# Tuning a minibinder against a DUF4625 protein

The target is a DUF4625 domain-containing protein from a Bacteroidales bacterium. Its site combines strand residues with nearby loops and the C-terminal tail.

Target sequence: MRKILVITLLLHAVFCFSCKKTEFSPEGPTDVRIRNISGTELVNVSVKIKEEEISFGNIGINETTGYQRFETAFPKAYISAEVNDESLNTGPVDFTYMNYLGQNKITYDVSVENKMIVIKNVTFDSPL

Starting binder, a helical design of 64 residues: RILELLRETERLANPDQRGRFKIRLNYQIEQILEEKREHGLSREEMEERMIQFLEKQLREAEAQ

Modelled complex:
């Protein structure tokens, strides 16, 4: 019981910070880069988040790209690329109930599994 | 232990830092819950993951 009360009080403290009127925009922008952990080259990589699509070009084995700025980003994204001359993608992405990543710099760790592109992890790259 | 770390995060005065922290915290919680569903995590394992996350955030904030 006391541990539950402590968690509840801590959540209230976080909400109190959020109740202040600020110029802060929680949705973004988000700087996004890709780390290729698939073990193969990814050719003509494109990332689409809602209506915004940005090209990341070719990404070599274990290469990490530079950052591209999105107005908003989420733990998932629609990613397409060519792998061994075959076009692969993540499949459709539903953002309806996803939490945005906010004003952060992030890395998507991208791999290939079962002929699909997958995001294996999201890393927050910079200090707060 | 977690209470001490959360109290230290309250000293983040910059609104941008507070916003970034809330988002990272929410993501961390979702990842812990997903792993609990997939593999089963004990309460102790979940607490350790949260402590490691909080210590990392504070350490990196102090290094600025």
């Amino acid at each position: 019981m006391r541990k539950i009360l402590v968690i509840t009080l801590l959540l209230h403290a976080v909400f109190c910070f959020s109740c202040k009127k600020t110029e802060f925009s929680p949705e973004g922008p988000t700087d996004v880069r890709i780390r290729n952990i698939s073990g193969t080259e990814l050719v003509n990589v494109s990332v689409k988040i809602k209506e915004e699509e940005i090209s990341f070009g070719n990404i070599g084995i274990n290469e990490t790209t530079g950052y591209q700025r999105f107005e908003t980003a989420f733990p998932k994204a629609y990613i397409s690329a060519e792998v061994n001359d075959e076009s692969l993608n993540t499949g459709p992405v539903d953002f309806t109930y996803m939490n945005y990543l906010g004003q952060n710099k992030i890395t998507y760790d991208v791999s290939v599994e079962n002929k699909m592109i997958v995001i294996k992890n999201v890393t927050f790259d910079s200090p707060l | 232990r977690i209470l001490e770390l959360l109290r230290e995060t309250e000293r983040l005065a910059n609104p941008d830092q507070r916003g970034r922290f809330k988002i990272r915290l929410n993501y961390q919680i979702e990842q812990i819950l997903e792993e609990k569903r997939e593999h089963g995590l004990s309460r102790e394992e979940m607490e350790e993951r949260m402590i490691q996350f909080l210590e990392k955030q504070l350490r990196e904030a102090e290094a600025q």

Every structure and outcome here is a computational prediction, not an assay result. Each variant is built on and compared with the reference, the best design so far. Substitutions always refer to the binder.

## Variant 1

Problem: Binder R20, on helix 2, packs against target Q103, N104 and L128 and hydrogen-bonds to the L128 backbone. Binder E60, on helix 3, touches target P127, while E10 has no steady contact. What do E10D, R20W and E60R do?

Solution: The predicted effect is negative, and no reliable pose emerges. Tryptophan may fit poorly in arginine's partly polar spot, though the charge reversal at 60 could also matter.

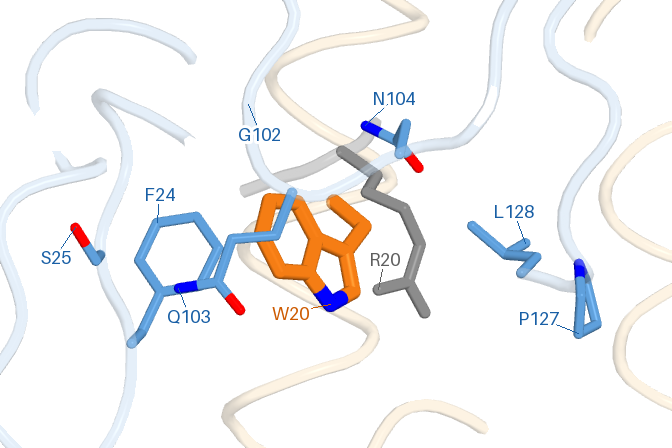
R20W near target Q103, N104 and L128, with the old side chain gray, the new one orange and target residues blue. In every panel, a dashed line is a polar contact in that particular model; only those that persist from model to model count as bonds in the text.

## Variant 2

Problem: Binder R20 and F21 both touch target L128, while K22 has no lasting partner. How do R20Q, F21L and K22F fare?

Solution: The predicted effect is neutral, so the start remains the reference. Q20 only grazes arginine's partners, and L21 still meets target L128. F22 reaches target L11 and F15, while binder I2 and L25 meet target I7 and L11. These hydrophobic gains may offset the loss at 20.

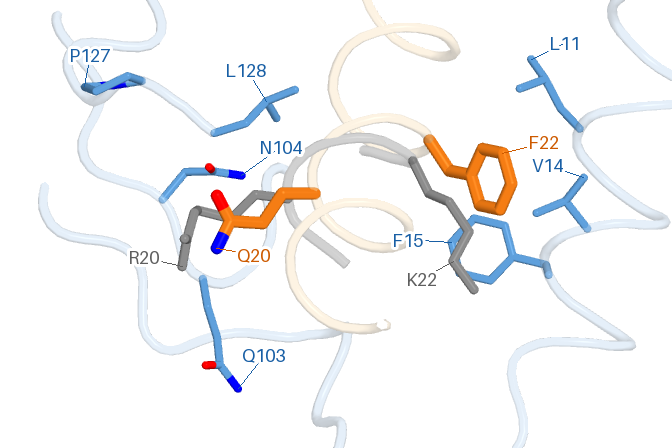
R20Q and K22F with target L11, F15, Q103, N104 and L128.

## Variant 3

Problem: Binder F21 and E60 rest on target L128 and P127, respectively, and R18 has no steady contact. What follows from R18E, F21H and E60D?

Solution: This set has a negative predicted effect, leaving the pose uncertain. Polar histidine may cover the target's leucine less well than phenylalanine, but it is not tested alone.

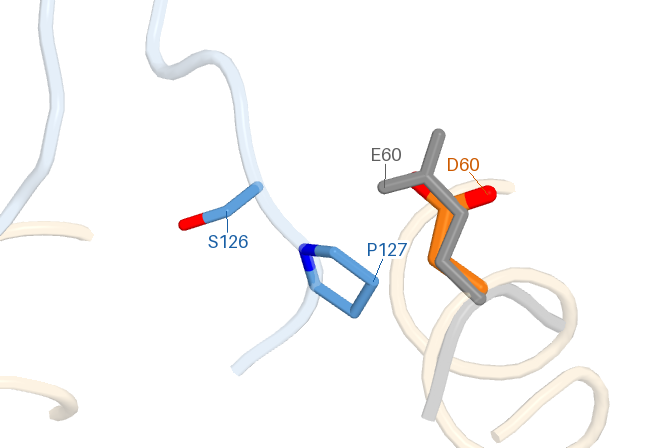
E60D, overlaid on the earlier pose, near target S126 and P127.

## Variant 4

Problem: Binder E10 and K56 make no steady target contact, whereas E60 touches target P127. What happens with E10M, K56E and E60D?

Solution: The predicted effect is strongly positive, and this variant becomes the reference. The pose shifts: D60 packs against target P127 and L128 and hydrogen-bonds to the L128 backbone. Binder I23 gains target F124, while binder Q64 leaves P127. The shorter acid may fit the tail better, but it also appears in variant 3, and M10 and E56 could help without touching the target.

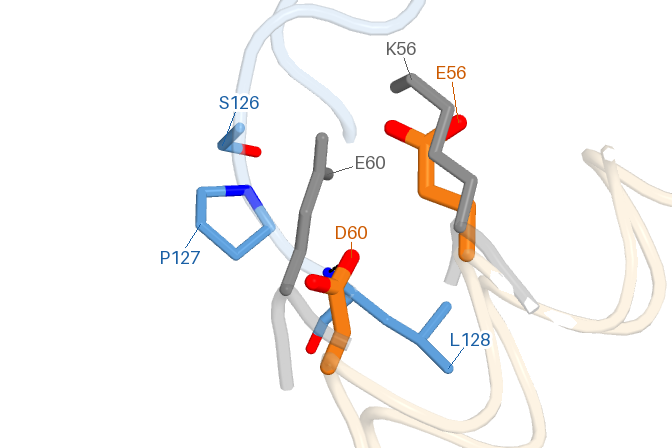
E60D and K56E with target S126, P127 and L128.

## Variant 5

Problem: Binder I29, R37 and A61 all lack steady target contacts. How do I29V, R37Q and A61L compare with the reference?

Solution: Here the predicted effect is negative. L61 and binder Q57 now pack against target L128, while D60 stops doing so. The new packing may displace a useful contact, although V29 and Q37 could act indirectly.

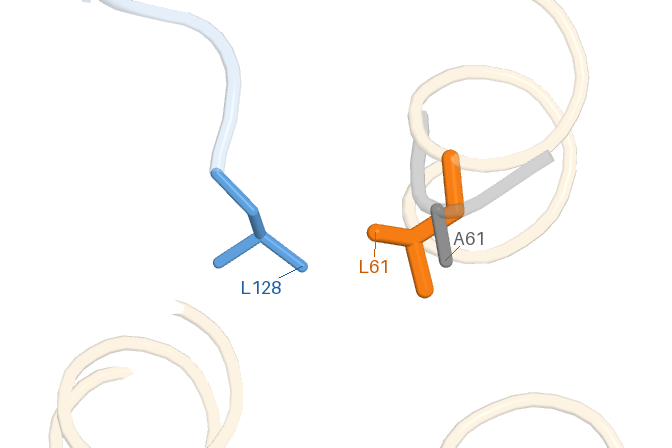
A61L beside target L128.

## Variant 6

Problem: Binder R24 hydrogen-bonds to target N104 and the S126 backbone and lies against F124 and L128. Binder Y27 packs against target P75, V122 and F124 and bonds to the V122 backbone, while F21 touches L128. What do F21H, R24L and Y27N do?

Solution: A large negative effect is predicted, with no dependable pose. Leucine cannot supply arginine's side-chain hydrogen bonds, and asparagine lacks tyrosine's broad ring, so both losses probably matter.

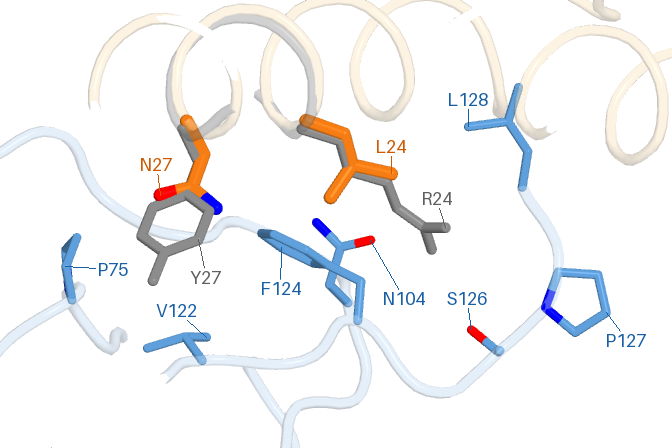
Y27N and R24L, overlaid on the earlier pose, near target P75, N104, V122 and F124.

## Variant 7

Problem: Binder R24 and Y27 share target F124, and D60 bonds to the target L128 backbone. What comes of R24M, Y27V and D60L?

Solution: The predicted effect is strongly negative, and the binder cannot be placed reliably. All three new side chains are nonpolar, which suggests that hydrophobic packing alone cannot replace these polar contacts.

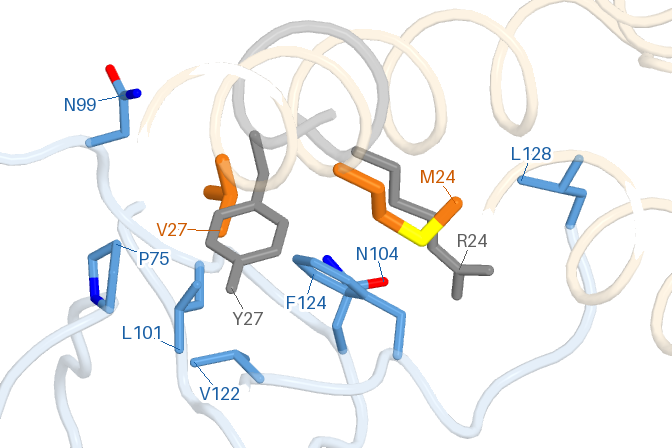
Y27V and R24M near target P75, N104, V122 and F124.

## Variant 8

Problem: Binder R24, Y27 and D60 hydrogen-bond to the target backbone at S126, V122 and L128, respectively. How do the polar substitutions R24Q, Y27H and D60N fare?

Solution: Their predicted effect is large and negative, with no trustworthy pose. Each can still form hydrogen bonds, so reach, ring size or charge probably matters too.

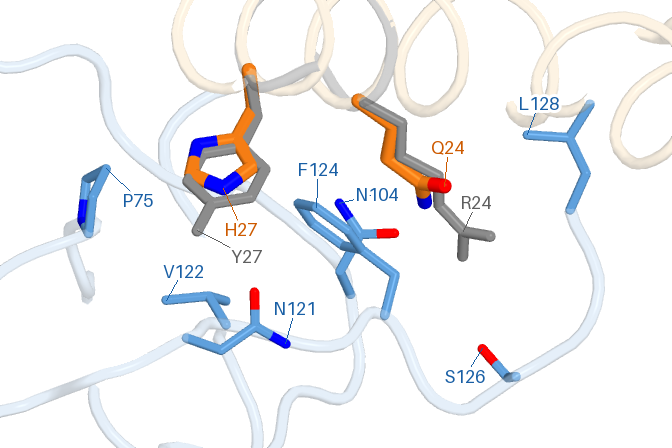
R24Q and Y27H, overlaid on the earlier pose, near target P75, N104 and F124.

## Variant 9

Problem: Binder R20 and D60 both bond to the target L128 backbone, and E30 bonds to target N99. What do R20Q, E30T and D60T change?

Solution: The pose becomes uncertain, and the predicted effect is strongly negative. R20Q also occurs in neutral variant 2, but may cost more here, with no new hydrophobic side chain and both partners of the L128 backbone replaced.

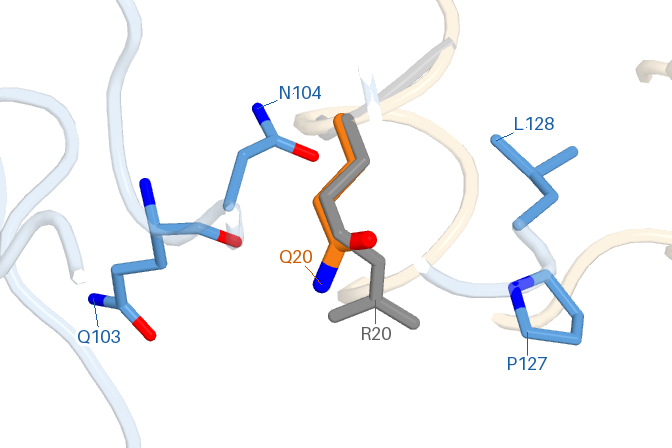
R20Q, overlaid on the earlier pose, near target Q103, N104 and L128.

## Variant 10

Problem: Binder I23 packs against target Y100, L101 and F124, while F21 and R24 touch L128. What results from F21M, I23T and R24H?

Solution: The prediction shows a large negative effect and no clear pose. Threonine brings a hydroxyl to a hydrophobic patch and histidine lacks arginine's reach, either of which could contribute.

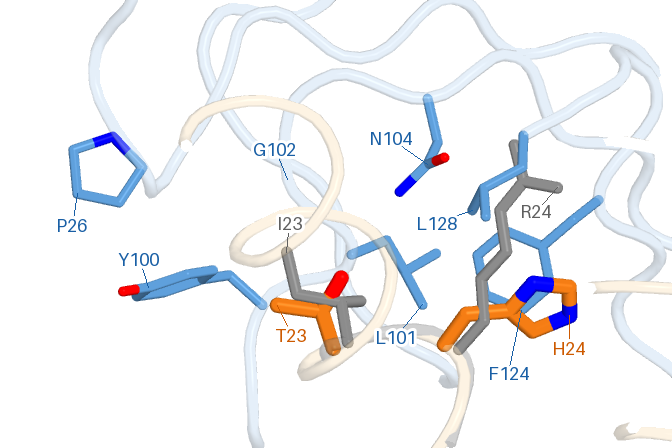
I23T and R24H, overlaid on the earlier pose, near target Y100, L101, N104 and F124.

## Variant 11

Problem: Binder R24 bonds to target N104, E30 to N99 and D60 to the L128 backbone. How do R24P, E30D and D60Q fare?

Solution: Strongly negative is again the predicted effect, and the pose is unresolved. Proline removes arginine's hydrogen-bond donors and probably distorts helix 2, though the other substitutions may add to the cost.

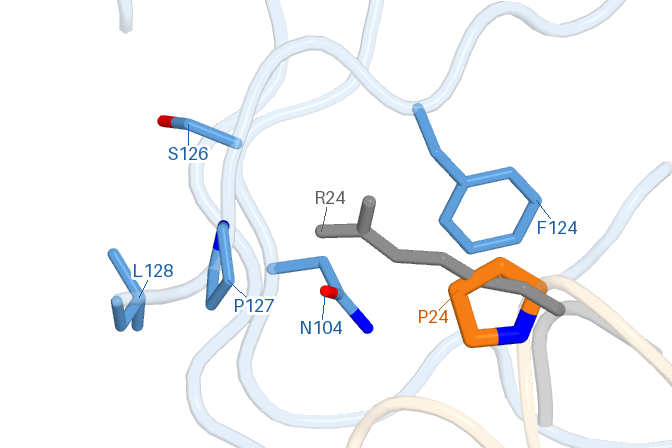
R24P near target N104, F124 and L128.

## Variant 12

Problem: Binder D16 grazes target F24, F21 touches L128, and Y27 covers P75, V122 and F124. What do D16E, F21M and Y27S do?

Solution: Together they have a large negative predicted effect, with no reliable placement. A likely contributor is serine, which keeps a hydroxyl but is too small to cover the ring's hydrophobic patch.

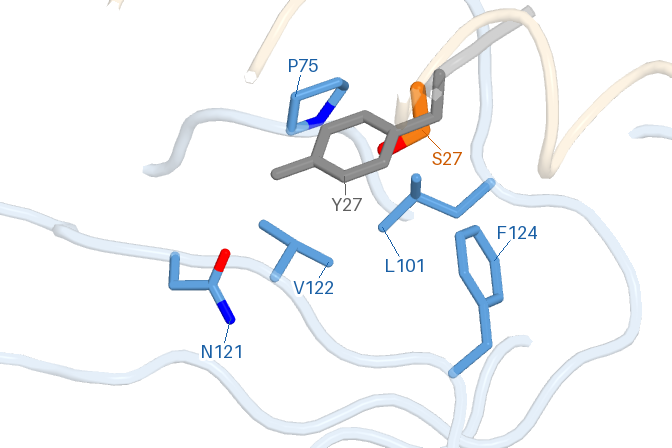
Y27S near target P75, V122 and F124.

## Variant 13

Problem: Binder I23 and Y27 cover the patch around target F124, and E30 bonds to N99. What happens with I23V, Y27L and E30R?

Solution: The predicted effect is negative. V23 loses target Y100, and R30 trades the N99 bond for packing against P75. L27 keeps tyrosine's packing partners and adds target L101, while binder Q31 takes over bonding to the V122 backbone. Leucine's hydrophobic bulk may explain why this variant suffers less than others replacing Y27.

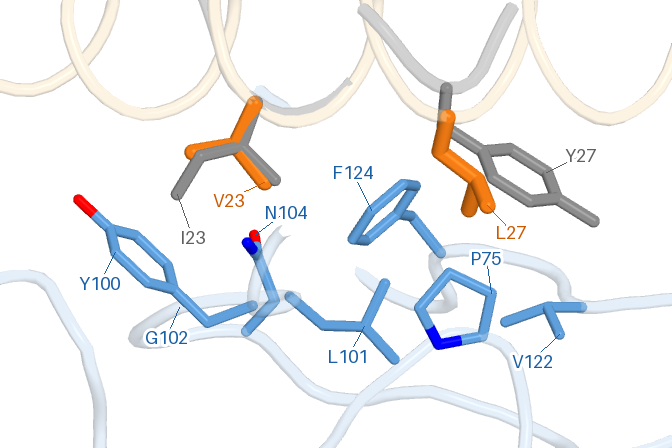
I23V and Y27L with target P75, Y100, L101, V122 and F124.

## Variant 14

Problem: Binder I23 sits on target Y100, L101 and F124, while R24 and E30 bond to N104 and N99, respectively. What follows from I23Q, R24V and E30D?

Solution: The negative effect predicted here is large, and no convincing pose appears. Position 23 turns polar and 24 turns nonpolar, probably mismatching both with their surroundings.

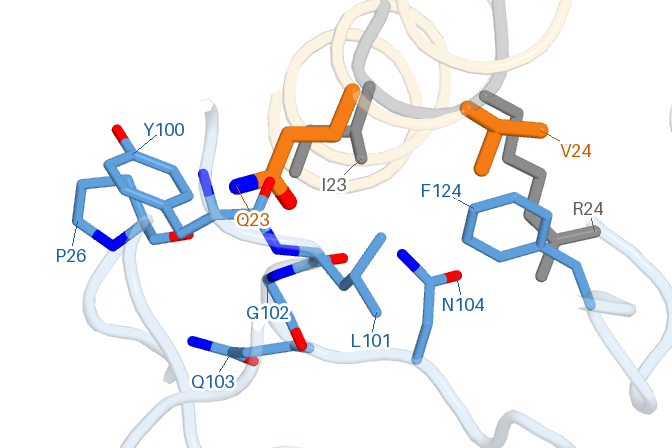
I23Q and R24V, overlaid on the earlier pose, near target Y100, L101, N104 and F124.

## Variant 15

Problem: Binder I23 and Y27 both touch target F124, and D60 holds P127 and L128. How do I23V, Y27H and D60N compare?

Solution: Their predicted effect is strongly negative. V23 exchanges target F124 for G102, H27 loses V122, and N60 keeps only its packing against L128. Modest chemical changes seem to add up, thinning the packing and removing two hydrogen bonds.

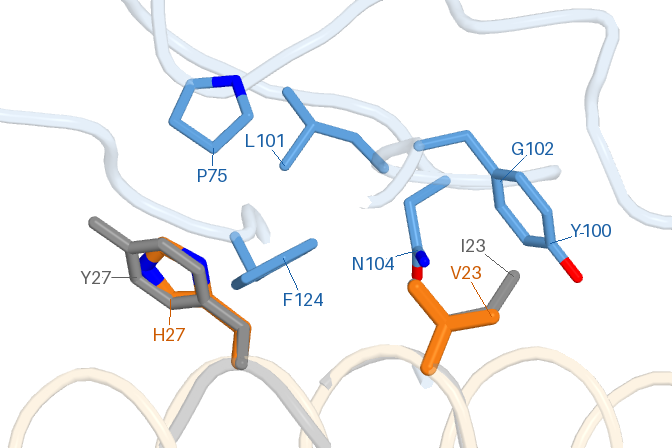
I23V and Y27H, with the old binder overlaid on the new pose, near target P75, Y100, L101 and F124.

## Variant 16

Problem: Binder D16 brushes target F24, I23 packs against Y100, L101 and F124, and E30 bonds to N99. What do D16E, I23L and E30R do?

Solution: A strongly negative effect is predicted. E16 has no steady contact, L23 only skims target P26 and Y100 to G102, and R30 grazes Y97 and N99. Leucine is as large as isoleucine but branches differently, so shape may matter at 23.

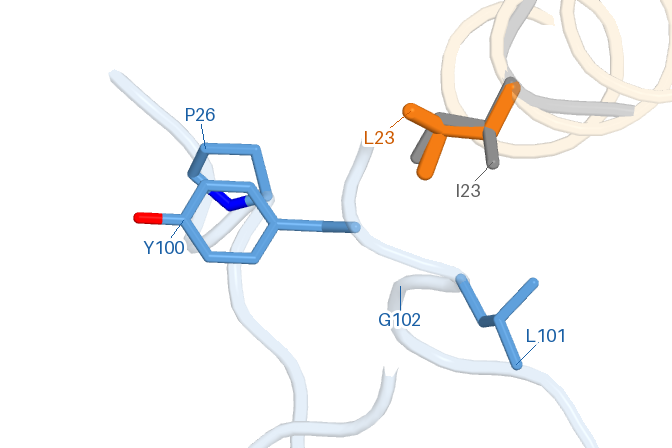
I23L near target P26, Y100, L101 and G102.

## Variant 17

Problem: Binder E30 bonds to target N99, while I29 and A61 have no steady partners. What results from I29V, E30I and A61L?

Solution: The predicted effect is positive, making this the reference. V29 still lacks steady contact, I30 grazes target N99, and L61 packs against L128. The pose shifts: binder R24 adds packing against target N104 and trades its S126 backbone bond for bonds to the D125 and P127 backbones. Binder Q17 and Y27 lose their bonds to the target backbone.

R24's closer engagement may explain the gain. Variant 5 shares I29V and A61L, so having E30I, keeping R37, or both appear to make the difference.

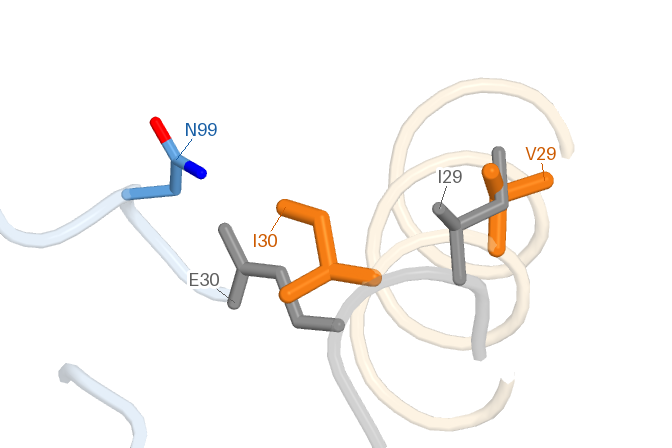
E30I and I29V with target N99.

## What this target wants

The best design is variant 17, carrying E10M, I29V, E30I, K56E, E60D and A61L. It is predicted to be far better than the start, with a confidently modelled interface.

Final sequence: RILELLRETMRLANPDQRGRFKIRLNYQVIQILEEKREHGLSREEMEERMIQFLEEQLRDLEAQ

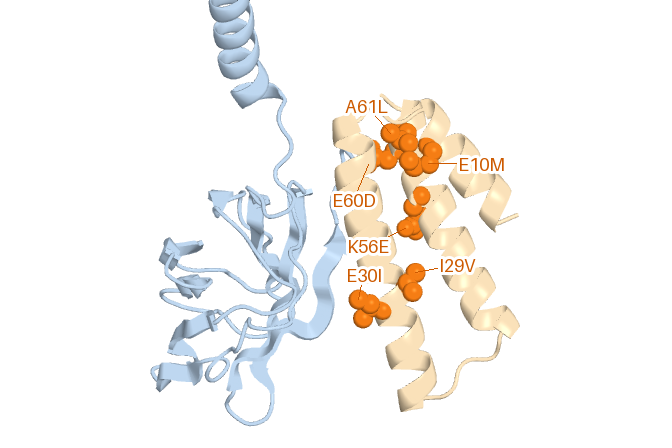
The final complex, with the target pale blue, the binder pale orange and side chains that differ from the start as orange spheres.

The predictions favor a binder that surrounds the target's tail. Binder R24 supplies a long hydrogen-bond donor for target N104 and the tail backbone, and every variant replacing it lacks a reliable pose. R20 and the short acid D60 bond to the target L128 backbone, while Q17, F21 and L61 pack around that residue.

Beside the tail, they favor hydrophobic cover: the branched I23 on target Y100, L101 and F124, and the large Y27 ring on P75, V122 and F124. The hydrogen bonds from binder positions 27 and 30 appear dispensable.

The predictions argue against small or more polar side chains at 23 and 27, proline in helix 2, and losing R24 or D60. Because substitutions always come in groups, each of these preferences remains an inference.